# Tuning a minibinder against a ricin-type lectin domain

The target is a ricin-type beta-trefoil lectin domain protein from Streptomyces morookaense. The site combines short stretches of strand with neighbouring loops, and the binder, a 67-residue miniprotein, meets it with helices 1 and 3 and the loop after helix 3.

Target sequence: MNRRYLLVTGAVAATAALSAFAPPADASTPPMPAMLQYQNVATGKCLTADANSVFPQDCNSTSYNQRWVAGGTGPVQLRNVAANTCLDTDGSSVFAQACGSGNQSWILKGANPYQLLNTATGTCVGTDGSSVYAQKCTGGDDQSWKRM

Starting binder: QLTEMQKEDLPVLIEIFKKRAKKDPKIARAFKRVLKASKGDPEKLYRYLVMMLQFDDPDENIEEILQ

A model of the two together, with the target as the first chain:
Amino acid sequence: MNRRYLLVTGAVAATAALSAFAPPADASTPPMPAMLQYQNVATGKCLTADANSVFPQDCNSTSYNQRWVAGGTGPVQLRNVAANTCLDTDGSSVFAQACGSGNQSWILKGANPYQLLNTATGTCVGTDGSSVYAQKCTGGDDQSWKRM
Amino acid sequence: QLTEMQKEDLPVLIEIFKKRAKKDPKIARAFKRVLKASKGDPEKLYRYLVMMLQFDDPDENIEEILQ
Repeated sequence: MNRRYLLVTGAVAATAALSAFAPPADASTPPMPAMLQYQNVATGKCLTADANSVFPQDCNSTSYNQRWVAGGTGPVQLRNVAANTCLDTDGSSVFAQACGSGNQSWILKGANPYQLLNTATGTCVGTDGSSVYAQKCTGGDDQSWKRM
Repeated sequence: QLTEMQKEDLPVLIEIFKKRAKKDPKIARAFKRVLKASKGDPEKLYRYLVMMLQFDDPDENIEEILQ
């Protein structure tokens, strides 16, 4: 059944060869990884880090202090591209520290927007537009982050 | 293949890793392997550099980064 086409001089060679039997390019290649922003639904501000400090800031896609890479396949570590530190919390304050320690495991709960739920403390990242902090997870807009 | 934002990101990522490689030999070894494996293909280089950001020790995880 696989007759393909067909395929010949002039128009035919171009048609047959290309559609049916090209192996999928990079079918085994993982999806392109991304450096993403997290915009708060309530305030419109983006999750930002500078060294160990985490704070909200007006979104700017050219600021690598607002670009984060998720590592892991269930709970994730969130690494800040510019600061090279990871999102962390003690259950009340949210900060960033050297990656690989502390409470740096987060569940992205929901379906964009997400709550950022800490697996150790059970709290979610929120902001009032001036500070970023951890609090009881409520699902409110102040704890909802659009990944973009 | 790369979006316009990813094309703008790439030179910045290269400079970030050049600076980090000067301070950390594990990053230097991983970055050298990534540059070689990319073979001048900007899409591969972008993928590998962003993959390096997913690991605390990219040298130890170099095989996963290069897949």

Every structure here, and every gain, loss or tie, is a computational estimate rather than a measurement. Each variant makes one substitution in the parent, meaning the best design up to that point.

## Helix 3 and the target's Met32 loop

Would R47M bind less well than the parent? Yes, it is predicted to bind far less well. The binder's Arg47 hydrogen-bonds to the backbone of the target's Pro30 and Pro31 and packs against Met32 and Pro33. Methionine keeps only the Pro33 contact. It cannot donate those hydrogen bonds, which probably loosens the hold on this loop.

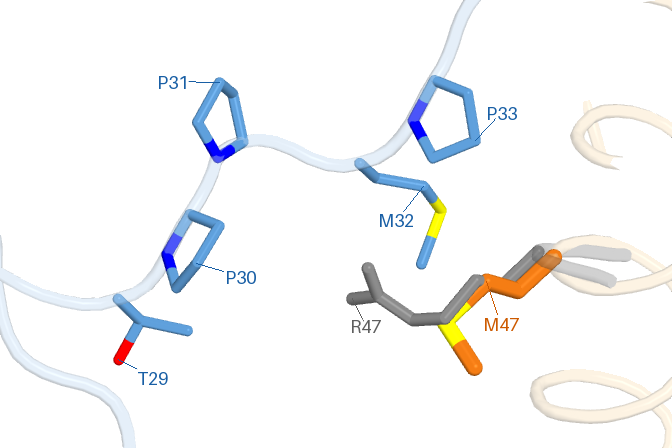
R47M beside target residues Thr29 to Pro33, with the old side chain in gray, the new one in orange and the target in blue. The close-ups each come from a single predicted structure, whose polar contacts are dashed; the description keeps to bonds found in a majority of the models.

How does V50L stack up against the parent? Far behind it in predicted binding. The binder's Val50 nestles against the target's Pro33, Ala34 and Met35, but with leucine the complex cannot be modelled convincingly. Both residues are hydrophobic, so the likely problem is that this spot lacks room for the larger one.

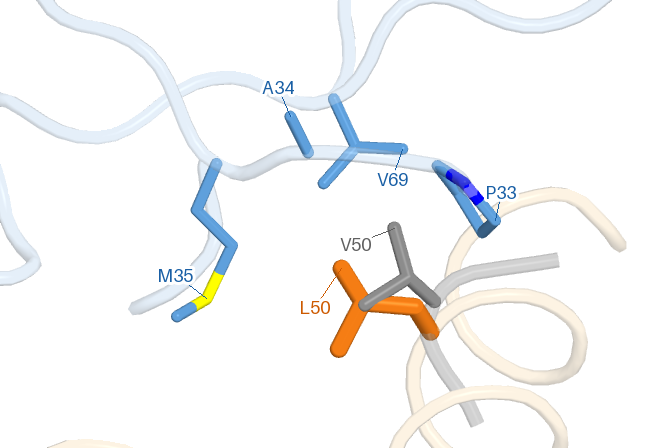
V50L with the target's Pro33, Ala34, Met35 and Val69.

Does E43D lose or gain affinity? It is computed to lose affinity. The binder's Glu43 lies against the target's Met32, which the shorter aspartate only grazes. The binder's Leu2 picks up a contact with Met32, while Val50 loses the target's Ala34. Since the charge is unchanged, reach may be what matters.

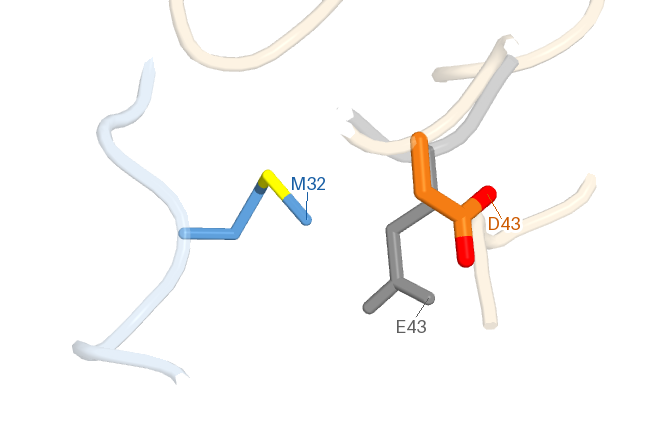
E43D next to the target's Met32.

Would V50E be a weaker binder than the parent? Yes, much weaker by prediction. The binder settles into a different pose, where Glu50 forms a salt bridge with the target's Lys109 and packs against it and Leu117. The nonpolar patch that valine covers would be a costly place to bury a charge, which may explain the move.

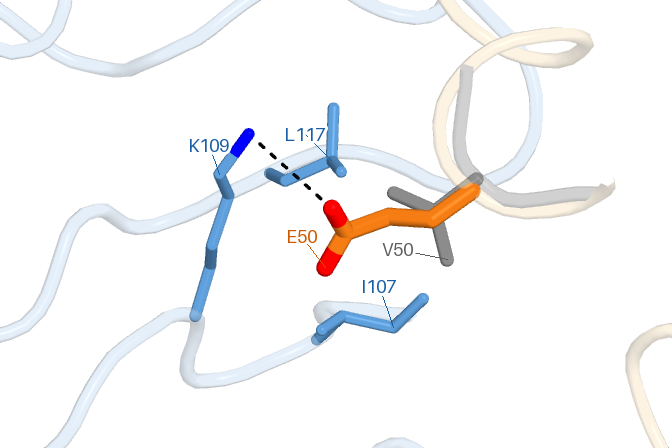
V50E near the target's Ile107, Lys109 and Leu117, with the parent laid onto the variant's pose.

## Along helices 1 and 3

Where does M5R stand against the parent? Ahead of it in modelled binding, so it becomes the new parent. In helix 1, Met5 hardly reaches the target's Ser61 and Arg67. Arginine packs against Ser61 and hydrogen-bonds to it. That polar contact seems to outweigh both the like charge of nearby Arg67 and the loss of a backbone hydrogen bond from the binder's Phe55 to the target's Arg79.

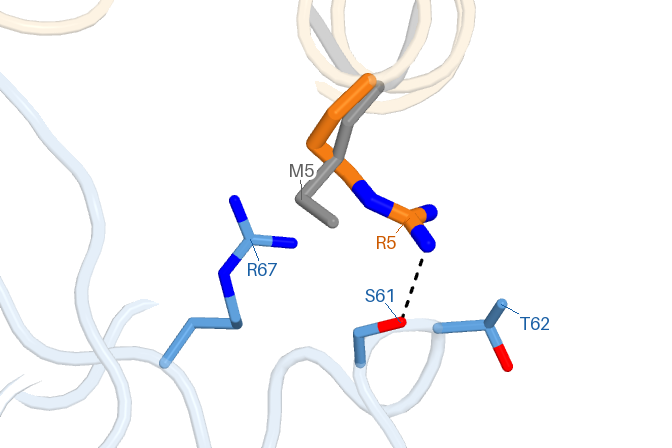
M5R with the target's Ser61, Thr62 and Arg67.

Does M51R give up affinity or add to it? It adds a great deal of predicted affinity, and is carried forward alongside M5R. Old and new side chains both rest on the target's Pro33, so the local contact does not explain the gain.

The differences lie elsewhere. The binder's Arg20 gains a hydrogen bond to the backbone of the target's Ala82, Leu53 trades packing on the target's Met35 for Arg79, and Phe55 recovers its backbone bond to Arg79. The binder may simply be seated better.

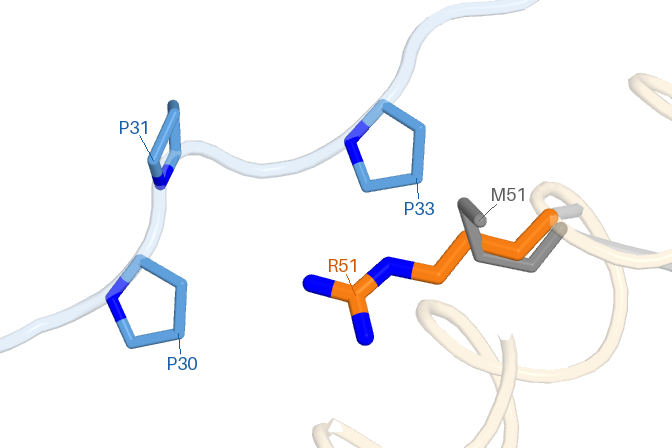
M51R with the target's Pro30, Pro31 and Pro33.

Would F17Y bind less well than this parent? Yes, weaker binding is expected. Neither ring at this helix 1 position keeps a steady contact with the target, yet two hydrogen bonds disappear: binder Arg5 to target Ser61, and binder Arg20 to target Asn84. The added hydroxyl may disturb how the helix sits within the binder.

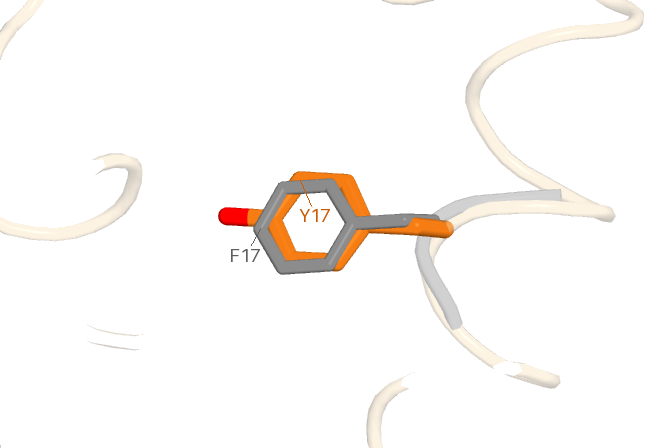
F17Y, with no target residue close enough to be drawn.

How does D9I compare with the parent? It falls far behind in predicted binding. Asp9, in helix 1, packs against the target's Met35 and Tyr64, hydrogen-bonds to Tyr64 and forms a salt bridge with Arg67. The isoleucine variant has no reliable modelled pose. Hydrophobic bulk is apparently no replacement for a carboxylate with two polar partners.

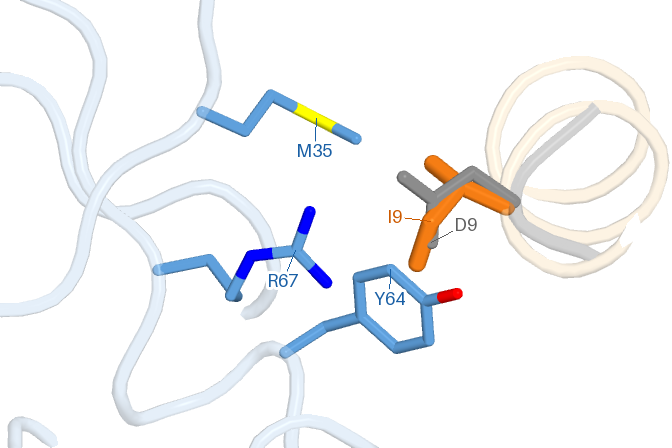
D9I laid onto the parent's pose, with the target's Met35, Tyr64 and Arg67.

## Around Pro33, Ser61, Arg79 and Met32 of the target

Does R51K lose or gain affinity? Neither, according to the prediction, and arginine stays. Lysine leans on the target's Pro33 just as arginine does. Given that methionine fares much worse, the useful feature seems to be a long, positively charged side chain, with no special need for arginine's guanidinium group.

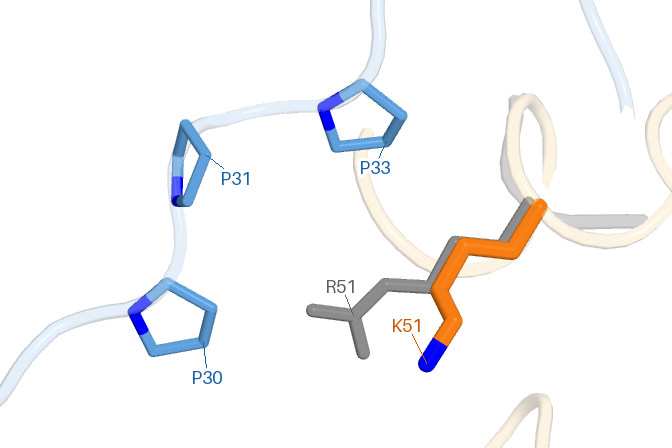
R51K with the target's Pro30, Pro31 and Pro33.

Would R5Q weaken binding? No, it is modelled to bind about as well, and the parent keeps Arg5. Glutamine preserves the hydrogen bond to the target's Ser61 and removes the like charge near Arg67. This suggests that the advantage over methionine comes from a polar group reaching Ser61, whether charged or not.

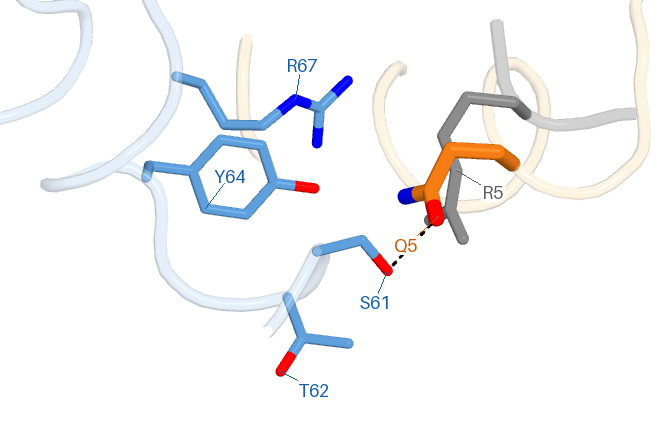
R5Q with the target's Ser61, Thr62, Tyr64 and Arg67.

How does D56P measure up to the parent? Roughly level in computed binding, so it is not adopted. Asp56, in the loop after helix 3, hydrogen-bonds to the target's Gln77, forms a salt bridge with Arg79 and packs against Cys99. Proline gives up all three and touches Gly100 instead. The contacts do not explain the tie, though it suggests the salt bridge is dispensable.

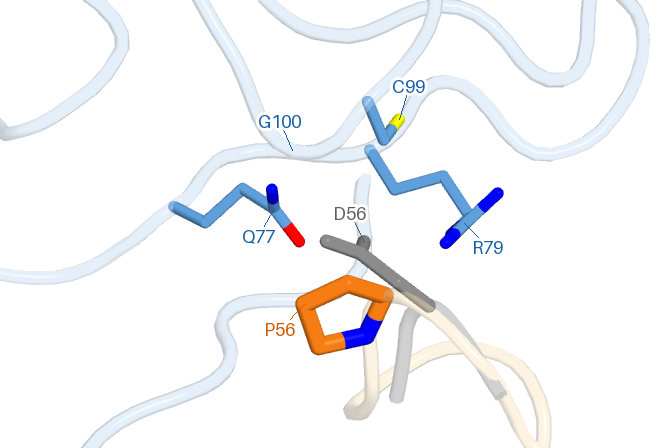
D56P with the target's Gln77, Arg79, Cys99 and Gly100.

Does Y46F cost affinity or gain it? Predicted affinity is about unchanged, and tyrosine remains. Both rings pack against the target's Met32 from helix 3. The hydroxyl appears to add little to what is mainly a nonpolar contact.

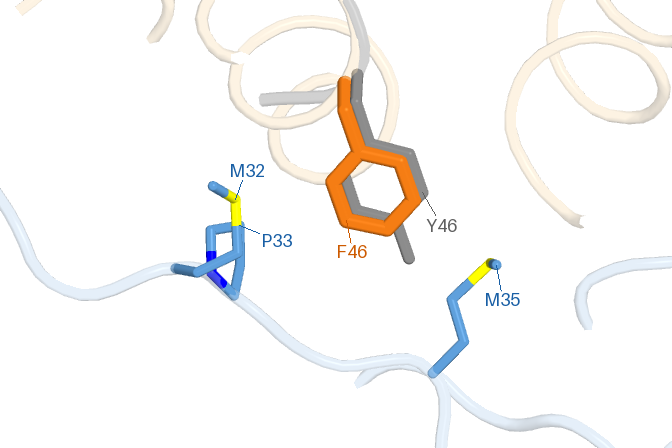
Y46F with the target's Met32, Pro33 and Met35.

## The binder's loop and the two helices

Would F55D bind less well than the parent? Yes, far less well by computation. Position 55 hydrogen-bonds to the target's Arg79 through its backbone, and aspartate keeps that bond. However, the binder's Arg20 loses its bond to the backbone of the target's Ala82, and Leu53 stops packing against Arg79. The ring may brace this part of the binder in a way that a small, charged side chain cannot.

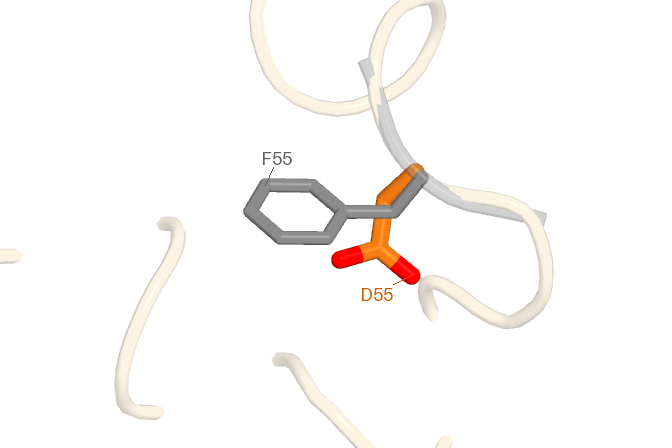
F55D, with no target residue near enough to appear.

How does I16Y fare against the parent? It trails far behind in predicted binding. Ile16, in helix 1, only brushes the target's Val81, and tyrosine leaves the binder without a trustworthy pose. A light contact need not mean spare room, and the ring may crowd either the interface or the binder's own core.

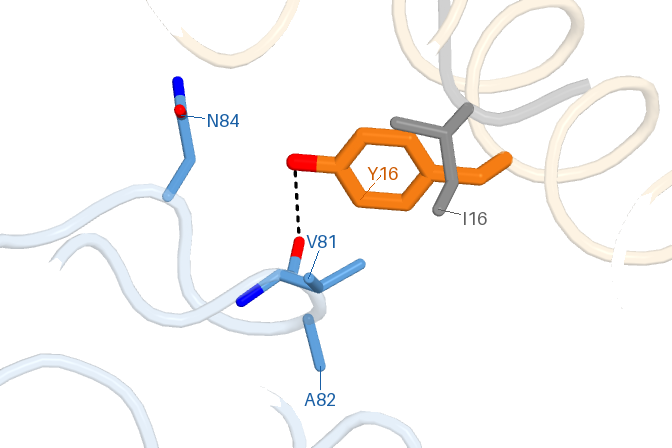
I16Y with the target's Val81, Ala82 and Asn84.

Does F55Y lower or raise affinity? Neither, as modelled, so phenylalanine stays. The backbone hydrogen bond to the target's Arg79 is retained. Set beside the aspartate result, this supports the idea that position 55 benefits from a large ring and can tolerate an extra hydroxyl.

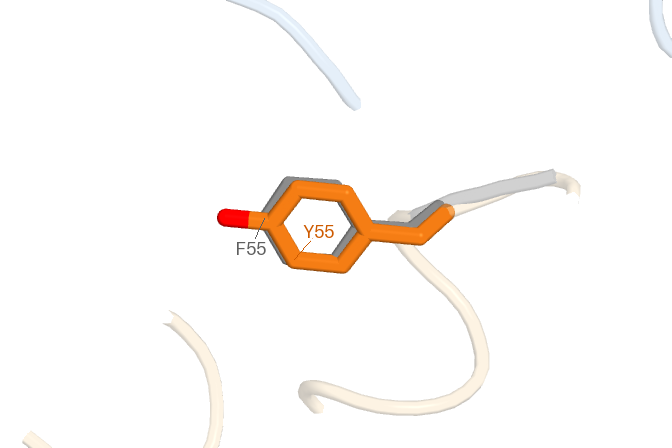
F55Y, with no target residue within drawing range.

Would D9K bind more weakly than the parent? Yes, the predicted loss is large, and no convincing pose emerges. In the parent's arrangement, lysine would replace the salt bridge to the target's Arg67 with two neighbouring positive charges. Together with the isoleucine result, this points to a need for an acid that can engage both Arg67 and Tyr64.

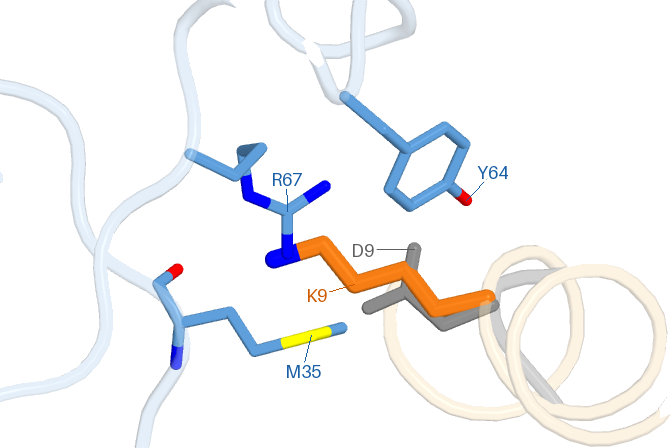
D9K placed on the parent's pose, with the target's Met35, Tyr64 and Arg67.

How does Y46M stack up against the parent? About even in expected binding, and tyrosine is kept. Methionine packs against the target's Met32, as tyrosine and phenylalanine do. The contact seems to call for a sizeable hydrophobic side chain, which need not be aromatic.

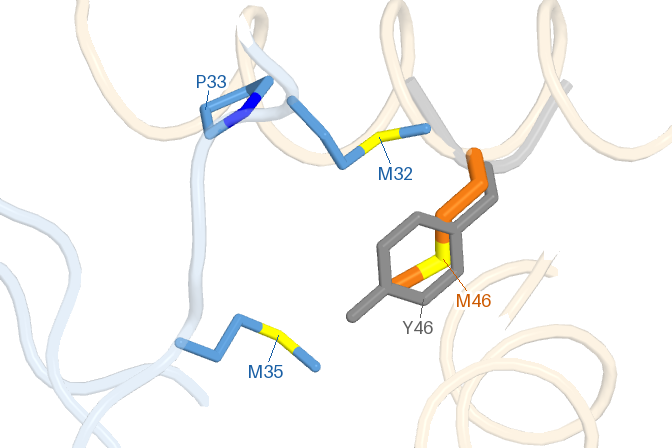
Y46M with the target's Met32, Pro33 and Met35.

Does D56N lose or gain affinity? It gains predicted affinity and becomes the parent. Asparagine keeps the hydrogen bond to the target's Gln77 and the packing on Cys99, while the salt bridge to Arg79 becomes a hydrogen bond. A neutral amide may keep these partners at a lower cost in shed water than a carboxylate. Proline also removes the charge but forfeits the hydrogen bonds, which could be why it only ties.

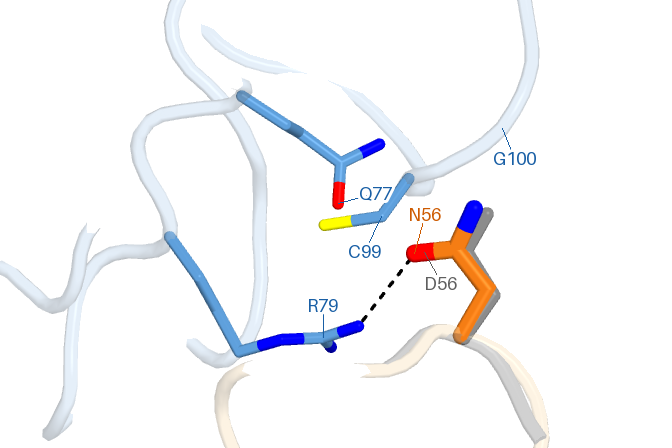
D56N with the target's Gln77, Arg79, Cys99 and Gly100.

## The whole interface

The best design carries M5R, M51R and D56N. It is predicted to bind far better than the starting binder, and its interface is modelled with confidence.

Final binder: QLTERQKEDLPVLIEIFKKRAKKDPKIARAFKRVLKASKGDPEKLYRYLVRMLQFNDPDENIEEILQ

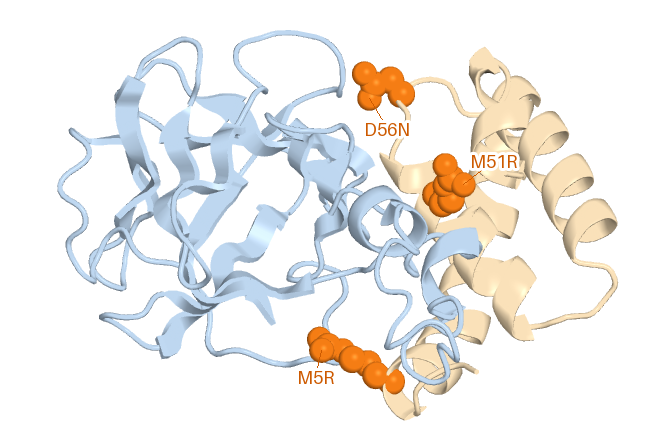
The final complex, with the target in pale blue, the binder in pale orange and the side chains changed by M5R, M51R and D56N as orange spheres.

On helix 1, the predictions favor Asp9 facing the target's Tyr64 and Arg67, and a long polar residue, arginine or glutamine, at position 5 near Ser61. The binder's Val12, Leu13 and Arg20 also contribute contacts, with the target's Tyr64, Met35 and the Val81 to Asn84 stretch respectively, but go untested.

On helix 3, they favor a compact Val50 against the target's Pro33 and Met35, Arg47 and Glu43 along the Met32 loop, and arginine or lysine at 51. Position 46 accepts tyrosine, phenylalanine or methionine. The hydrogen bonds from the side chains of binder Arg5 and Arg47 are absent from the final model, which retains their packing, so those bonds are tentative explanations.

Near the target's strands, the binder's untested Leu53 and Gln54 cover Val69. The predictions favor following them with an aromatic ring at 55 and a neutral amide at 56 that reaches the target's Gln77 and Arg79.

The changes to avoid, by the same predictions, are extra bulk or a negative charge at binder position 50, isoleucine or lysine at 9, methionine at 47, aspartate at 43 or 55, and tyrosine at 16 or 17, even though those last two positions have little or no direct contact with the target.